# An antibody Fv against an HPr domain-containing protein from Robinsoniella

Target sequence: MKRFTCTFSSVEDILAFVDRAEKCDYNIDVKYDHVLVDGKSIMGLVSLGIEKTVEIICYSDLAVAETLVPGAIAA

Starting Fv, numbered sequentially along each chain: VH: QVQLQESGPGLVKPSETLSLTCTVSGFSGSLYFISWIRQPPGKGLEWIGYIVTAGLAKFHSPLKSRVTISVDTSKNQFSLKLSSVTAADTAVYYCAKVGEEYDPSIGMYRVFDYWGQGTLVTVSS VL: DIQMTQSPSSLSASVGDRVTITCRASENIRKALAWYQQKQGKAPKLLLYAASRLEDGVPSRFSGSGSGTDYTLTISSLQPEDFATYFCQHARYSPYTFGQGTKLEIK

Co-folded model of the target and the binder:
């Protein structure tokens, strides 16, 4: 399991994230506050909103944060 | 009941812009995920692209330079514009709701669960 | 992009027959596959999703199976209303592409 944080500055950032996440064979969750959404769900991430620092949770020890978000800072 | 209805001109001249509207009703939410799909007469289905109500779209790569998809959230209307049309763009055009579904063995995936009736657009002189 | 290949392209069968339509993906789609029925002059209708799950209201004579790259739609006892064209579609990642279709004609 790998974790890191990021901020989606726009809906374009969400769609780019989902494009990358869809190609991963492992599950991905995105957490903000007490809410957990599927990292491959466009509707879920859009409803979560932009300009919030979120935690990306990748259910693989082989996950690399840069694959999903270039320049991401690992938590 | 989810209902989708395509509308627009049935005939478009070559080199002009094809413009269609999809009106959506019967949803119990404020967030829609809509796709445009076309079918040339007697042929298969081709995904054109999608838009989320938040106003951002993704397009099938061969059409990307010619296609615009937009939304008017106050009217629940989704528009497709395809520029510089040729006879190859003659097709029935559908709008469809994109459903995001979960399966324990697959995870999240998408289907087209509700479709409009379709509208034929003919590109001819 | 993932390519979807259906076979056969057309098929004639009698009421009561068991028919099978196949769909092959160019790469592993992990059962992210849907089947659609399209009657002439109508929009496609979702039949199955997740390779094997029936959409609400779909008769149990329709079933789906498969994994990896190879998937099958089966109609166990063909009815007159099943005359249609059938499409598979992958939902692994965009672009979401369709098979070229299988036209089912009933004698």
């Amino acid at each position: 399991m790998k974790r890191f944080t990021c901020t989606f500055s726009s809906v374009e950032d969400i769609l780019a994230f989902v494009d990358r996440a869809e190609k991963c064979d492992y599950n991905i969750d995105v957490k903000y506050d007490h809410v957990l959404v599927d990292g491959k769900s466009i509707m879920g991430l859009v409803s979560l909103g932009i300009e919030k620092t979120v935690e990306i949770i990748c259910y693989s020890d082989l996950a690399v944060a840069e694959t999903l978000v270039p320049g991401a800072i690992a938590a | 009941q989810v209902q989708l209805q395509e509308s627009g001109p049935g005939l478009v001249k070559p080199s002009e812009t094809l413009s269609l509207t999809c009106t959506v009703s019967g949803f119990s939410g404020s967030l829609y995920f809509i796709s445009w799909i076309r079918q040339p007469p007697g042929k298969g289905l081709e995904w054109i692209g999608y838009i989320v109500t938040a106003g951002l779209a993704k397009f099938h790569s061969p059409l990307k330079s010619r296609v615009t998809i937009s939304v008017d959230t106050s009217k629940n209307q989704f528009s497709l514009k395809l520029s510089s049309v040729t006879a190859a763009d003659t097709a029935v055009y559908y709008c469809a709701k994109v459903g995001e579904e979960y399966d324990p063995s697959i995870g999240m995936y998408r289907v087209f669960d509700y479709w409009g009736q379709g509208t034929l657009v003919t590109v001819s002189s | 992009d993932i390519q979807m290949t259906q076979s056969p392209s057309s098929l004639s069968a009698s009421v009561g027959d068991r028919v099978t339509i196949t769909c092959r993906a160019s790469e592993n789609i992990r059962k992210a596959l849907a089947w659609y029925q399209q009657k002439q002059g109508k929009a496609p209708k979702l039949l199955l999703y997740a390779a094997s799950r029936l959409e609400d209201g779909v008769p149990s004579r329709f079933s789906g199976s498969g994994s990896g790259t190879d998937y099958t739609l089966t109609i166990s006892s063909l009815q007159p209303e099943d005359f249609a064209t059938y499409f598979c579609q992958h939902a692994r990642y965009s672009p979401y592409t369709f098979g070229q279709g299988t036209k089912l004609e009933i004698k």

All structures and binding effects described here are computed predictions, and none has been measured.

## Facing the target's helices

Q: What happens when VH arginine 110 is changed to phenylalanine?

A: The mutation is predicted to diminish binding, so the starting design remains the incumbent. Arg110, in CDR-H3, forms a salt bridge with target Glu22, hydrogen-bonds to the Lys40 backbone and rests against Ile42. Phenylalanine can supply neither polar interaction. That is a plausible cause, but the mutant cannot be placed reliably, so its contacts are unknown.

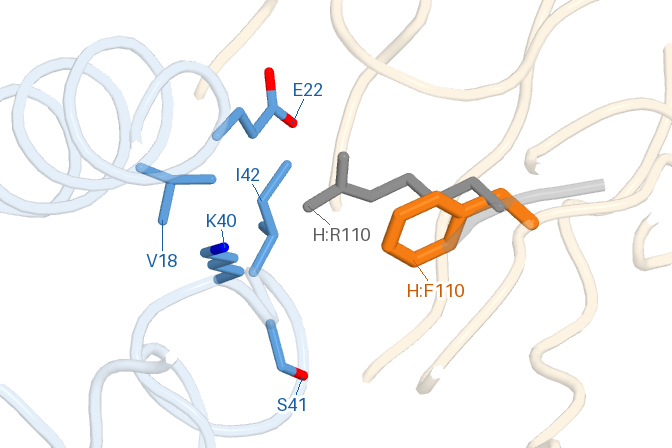
VH arginine 110 to phenylalanine, laid onto the earlier pose, with the old side chain gray, the new one orange, and target residues including Glu22, Lys40 and Ile42 blue. Each close-up shows one of several predicted models, with close polar atoms joined by dashes; the description keeps to bonds found in a majority of the models.

Q: How does VH leucine 56 to alanine fare?

A: Predicted affinity is higher, and this mutant becomes the incumbent. In CDR-H2, alanine touches the same target residues as leucine: Val11, Glu12 and Leu15. The contacts alone do not explain the gain, though a smaller side chain may sit more comfortably against this helix.

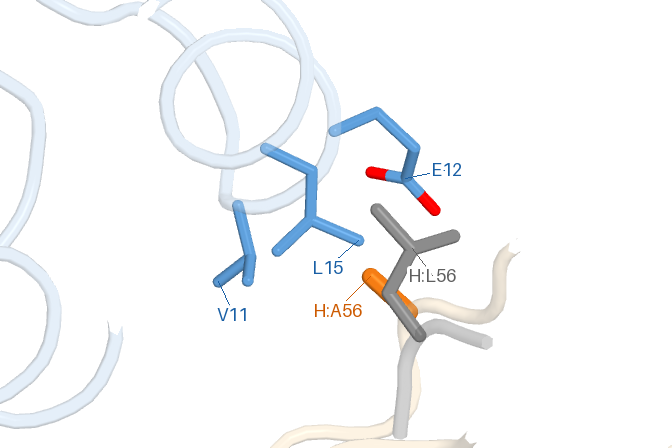
VH leucine 56 to alanine, beside target Val11, Glu12 and Leu15.

Q: What is the effect of VL tyrosine 93 to histidine?

A: Predicted affinity is about the same, and tyrosine stays. Either ring lies against target Glu22 and Lys23, suggesting that this CDR-L3 position has no particular need for tyrosine's hydroxyl.

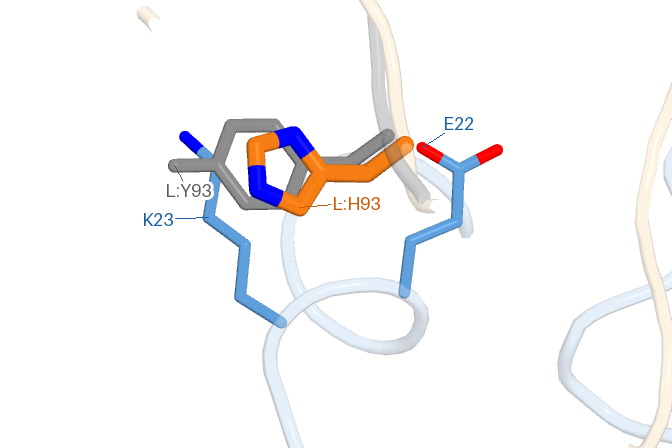
VL tyrosine 93 to histidine, beside target Glu22 and Lys23.

Q: And VH tyrosine 32 to isoleucine?

A: The mutant is level with the incumbent by the score and is not kept. Both side chains only graze target Met43, so this CDR-H1 position probably contributes little directly.

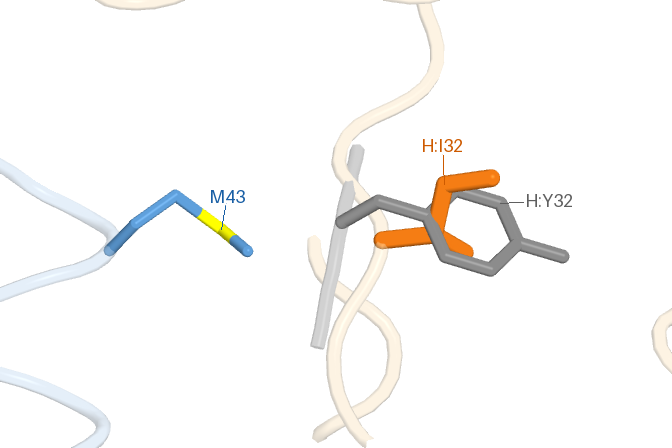
VH tyrosine 32 to isoleucine, near target Met43.

Q: What comes of VH alanine 56 to methionine?

A: It is predicted to diminish binding, and alanine stays. Methionine still meets target Val11, Glu12 and Leu15, but VH Tyr50 loses its contact with Leu15. Since alanine outperforms both leucine and methionine, the likely explanation is that bulk here hinders neighbouring residues from settling against the helix.

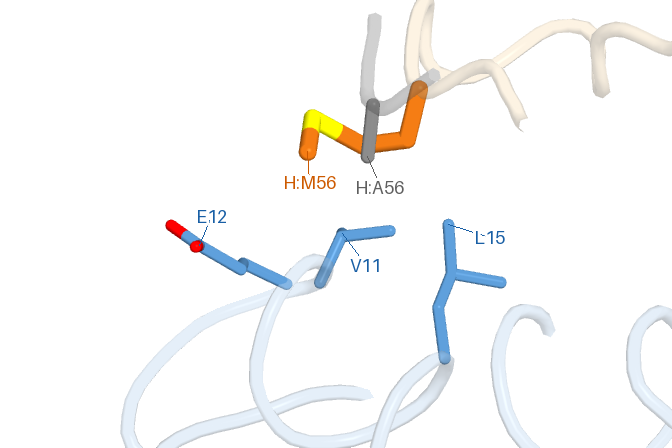
VH alanine 56 to methionine, beside target Val11, Glu12 and Leu15.

## CDR-H3 and CDR-L3

Q: How do VH isoleucine 106 to valine and VH arginine 110 to lysine perform together?

A: Predicted binding is essentially unchanged, and neither is adopted. Position 106 makes no lasting target contact in either form. Lys110 keeps the salt bridge to target Glu22 and the contact with Ile42, but loses the hydrogen bond to the Lys40 backbone. Meanwhile, VL Arg92 gains packing and a backbone hydrogen bond with target Lys23.

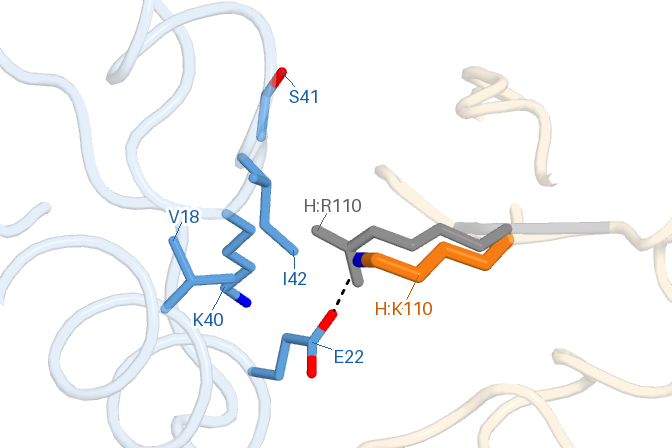
VH arginine 110 to lysine in the double mutant, with target Glu22, Lys40 and Ile42.

Q: What does VH arginine 110 to lysine do alone?

A: It ties with the incumbent by the score, so arginine stays. Lysine retains only the salt bridge to target Glu22, losing both Lys40 and Ile42. Considered alongside the phenylalanine mutant, this suggests that positive charge opposite Glu22 is what matters most here.

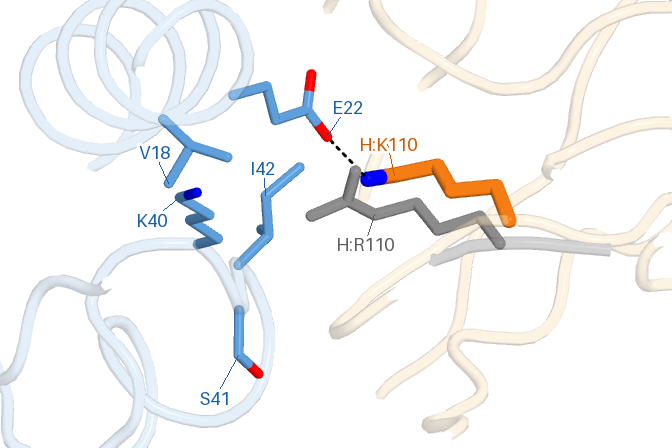
VH arginine 110 to lysine as a single mutation, with target Glu22, Lys40 and Ile42.

Q: What follows from VH methionine 108 to serine with VL arginine 92 to isoleucine?

A: The pair is predicted to boost binding, and both mutations enter the incumbent. Met108 leans on target Asp38, Lys40 and Ser41. Serine keeps the Lys40 and Ser41 contacts and hydrogen-bonds to Asp38 through both backbone and side chain, a natural match for a carboxylate.

VL Arg92 has a salt bridge to target Asp25 and a hydrogen bond to the Glu22 backbone, whereas isoleucine merely brushes Glu22. The new Asp38 bonds could account for the gain, but this mutant cannot separate the two mutations.

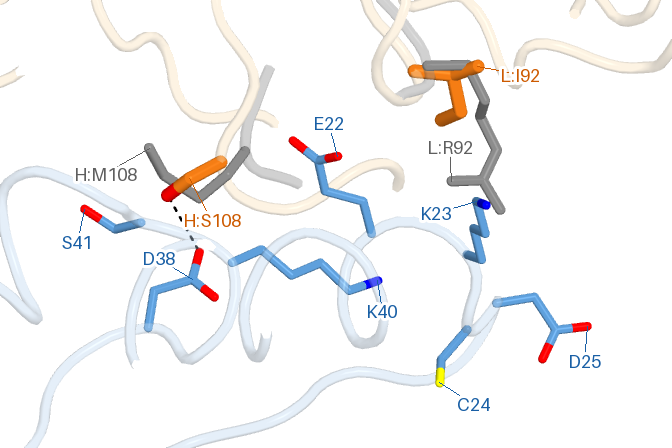
VH methionine 108 to serine and VL arginine 92 to isoleucine, with target Glu22, Asp25, Asp38, Lys40 and Ser41.

## Around target Ile42 and Met43

Q: How does VH leucine 31 to valine compare with the incumbent?

A: Predicted affinity hardly moves, and leucine is retained. Leu31, in CDR-H1, covers target Met43 and Val46, while the shorter valine makes no persistent contact. VH Lys58 also stops packing against target Asp19. These losses carry no evident cost, which the contacts do not explain.

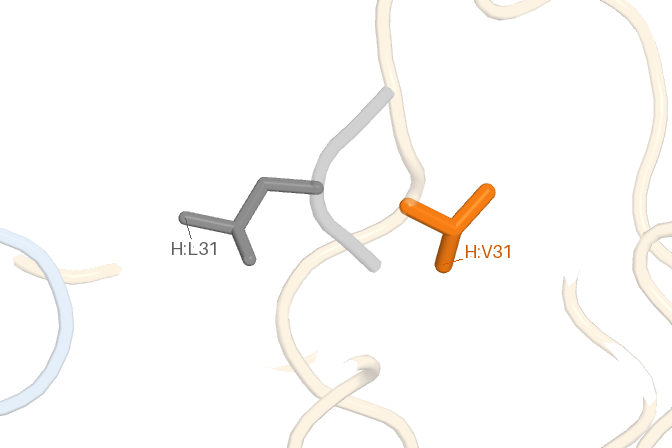
VH leucine 31 to valine, with the old binder laid onto the new pose and no target residue near enough to draw.

Q: What is the result of VH tyrosine 50 to isoleucine with VH tyrosine 102 to asparagine?

A: The mutant is inferior by the score, and both tyrosines stay. Tyr50, in CDR-H2, spans target Leu15 and Ile42, and isoleucine holds neither. Position 102 only skims target Asp38 before and after. Packing is also lost between VH Glu100 and target Ile42, and between VL Arg30 and target Asp25. Removing a ring that bridges two hydrophobic residues seems the likelier cause, although neither mutation is tested alone.

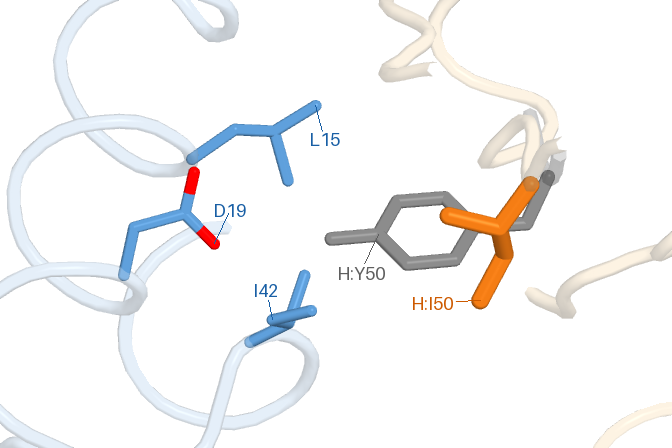
VH tyrosine 50 to isoleucine, with target Leu15, Asp19 and Ile42.

Q: What about VH phenylalanine 33 to isoleucine?

A: Predicted affinity is higher, making this the new incumbent. Isoleucine preserves this CDR-H1 position's contacts with target Ile42 and Met43, and VH Val52 now reaches target Leu15. The smaller branched side chain may let the surrounding hydrophobic surfaces fit more closely.

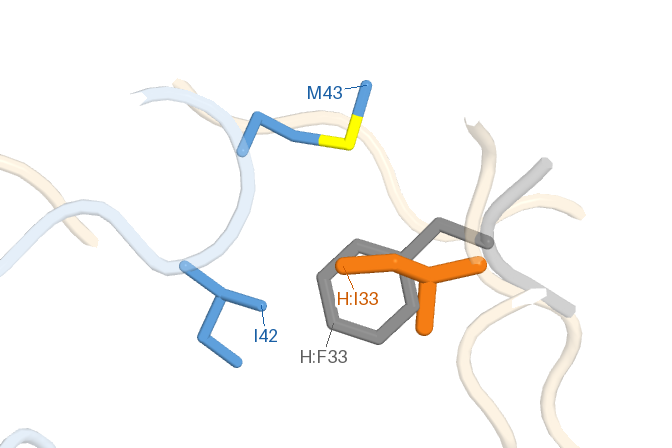
VH phenylalanine 33 to isoleucine, against target Ile42 and Met43.

Q: How does the design respond to VH glutamate 100 to glutamine?

A: Predicted affinity is far lower, and glutamate stays. Glu100, in CDR-H3, hydrogen-bonds to target Ser41 and to the backbones of Ile42 and Met43, while nestling against each. Glutamine keeps only its interactions with Ser41.

Ile42 and Met43 lie at the start of a helix, where exposed backbone NH groups welcome a negative charge. A carboxylate can accept hydrogen bonds on both oxygens, whereas glutamine is neutral and replaces one oxygen with a donor. This probably explains why so similar a shape costs so much.

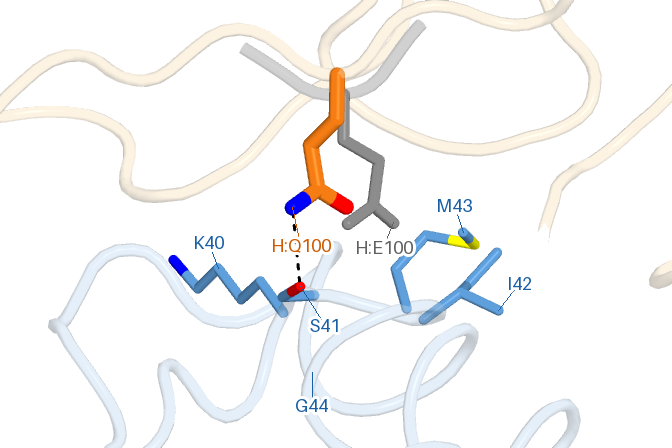
VH glutamate 100 to glutamine, with target Ser41, Ile42 and Met43.

## CDR-L3 and the rim of the interface

Q: What does VL tyrosine 96 to isoleucine do?

A: It leaves predicted binding about the same and is not carried forward. Tyrosine's hydrogen bond to target Glu22 disappears, with no stable contact in its place, and VH Val52 loses target Leu15. The bond may be dispensable because Glu22 has other partners, including VH Arg110.

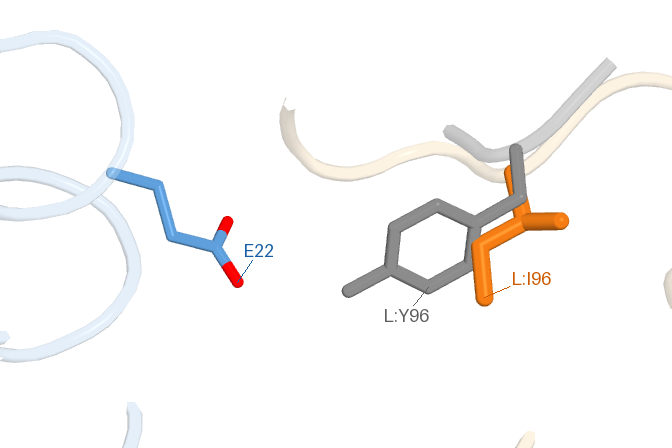
VL tyrosine 96 to isoleucine, near target Glu22.

Q: What happens when VL isoleucine 92 is changed back to arginine?

A: The two designs are comparable by the score, so isoleucine stays. In place of a glancing contact with target Glu22, arginine restores the hydrogen bond to its backbone and the salt bridge to Asp25. Water may compete for these interactions, leaving little net benefit. The tie points to VH Ser108 as the source of the earlier paired gain, although the background now includes VH Ile33.

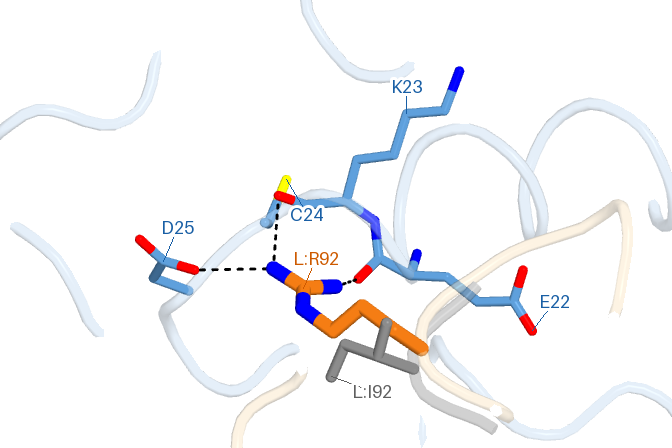
VL isoleucine 92 to arginine, with target Glu22 and Asp25.

Q: How do VH threonine 53 to serine and VH isoleucine 106 to valine fare together?

A: Predicted affinity shows no clear change, and the incumbent stands. Position 53 stays out of regular contact with the target. In this background, position 106 hydrogen-bonds to target Lys40 through its own backbone, which valine does equally well. VH Ala54 loses its contact with target Val11, without apparent penalty.

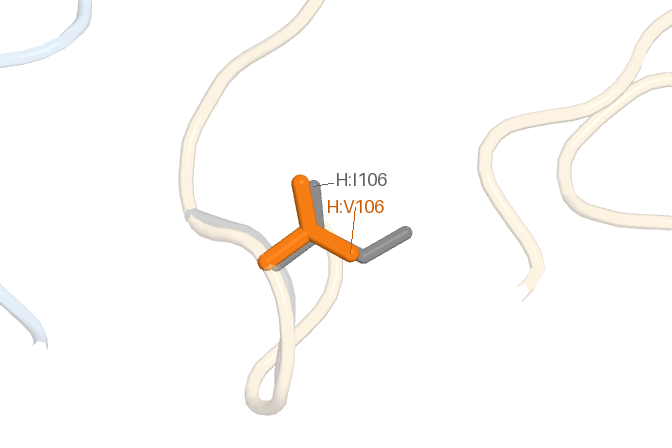
VH isoleucine 106 to valine, with no target residue near enough to draw.

Q: And VL isoleucine 92 to arginine combined with VL tyrosine 93 to serine?

A: This mutant matches the incumbent by the score and is set aside. Arg92 goes from isoleucine's faint touch on target Glu22 to hydrogen bonds with the Glu22 and Lys23 backbones, packing against Lys23 and a salt bridge to Asp25. Ser93 keeps tyrosine's contact with Lys23 but loses Glu22. VL Arg30 also gains a salt bridge to target Asp25. This polar edge appears to accept several arrangements about equally.

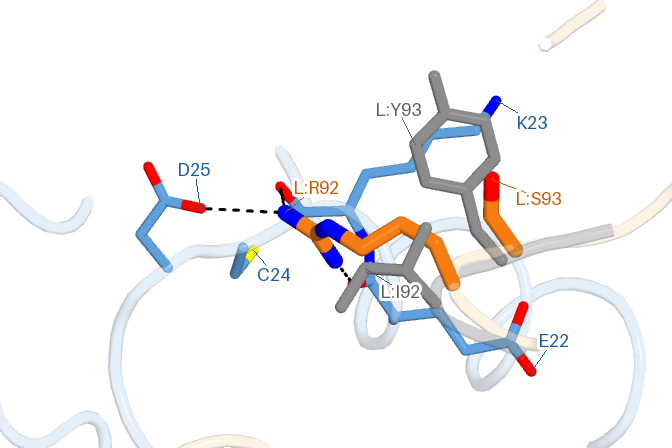
VL isoleucine 92 to arginine and VL tyrosine 93 to serine, with target Glu22, Lys23 and Asp25.

## The whole interface

The best design overall is: VH: QVQLQESGPGLVKPSETLSLTCTVSGFSGSLYIISWIRQPPGKGLEWIGYIVTAGAAKFHSPLKSRVTISVDTSKNQFSLKLSSVTAADTAVYYCAKVGEEYDPSIGSYRVFDYWGQGTLVTVSS VL: DIQMTQSPSSLSASVGDRVTITCRASENIRKALAWYQQKQGKAPKLLLYAASRLEDGVPSRFSGSGSGTDYTLTISSLQPEDFATYFCQHAIYSPYTFGQGTKLEIK

It carries VH Ile33, Ala56 and Ser108, together with VL Ile92. It is far superior to the starting design by the score, and its interface is predicted with confidence.

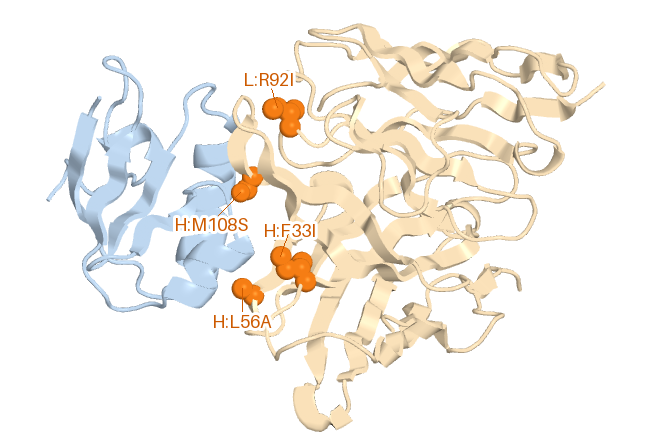
The final complex, with the target pale blue, the binder pale orange and the side chains that differ from the start as orange spheres.

Q: What does this target want from a binder?

A: The predictions most strongly favor a carboxylate at VH 100, facing target Ser41 and the backbone of Ile42 and Met43. They also favor arginine or lysine at VH 110 opposite target Glu22, and probably a small hydrogen-bonding serine at VH 108 beside target Asp38.

Across the target's hydrophobic patch of Val11, Leu15, Ile42 and Met43, fit appears to matter more than bulk. The favored residues are alanine at VH 56, isoleucine at VH 33 and probably tyrosine at VH 50. VH 31, 32, 53 and 106 and VL 92, 93 and 96 tolerate the substitutions tried, and extra polar contacts near target Lys23 and Asp25 bring no predicted gain.

The predictions argue against a long side chain at VH 56, phenylalanine at VH 110, the paired loss of the VH 50 and 102 tyrosines and, above all, replacing the charge at VH 100 with a neutral amide.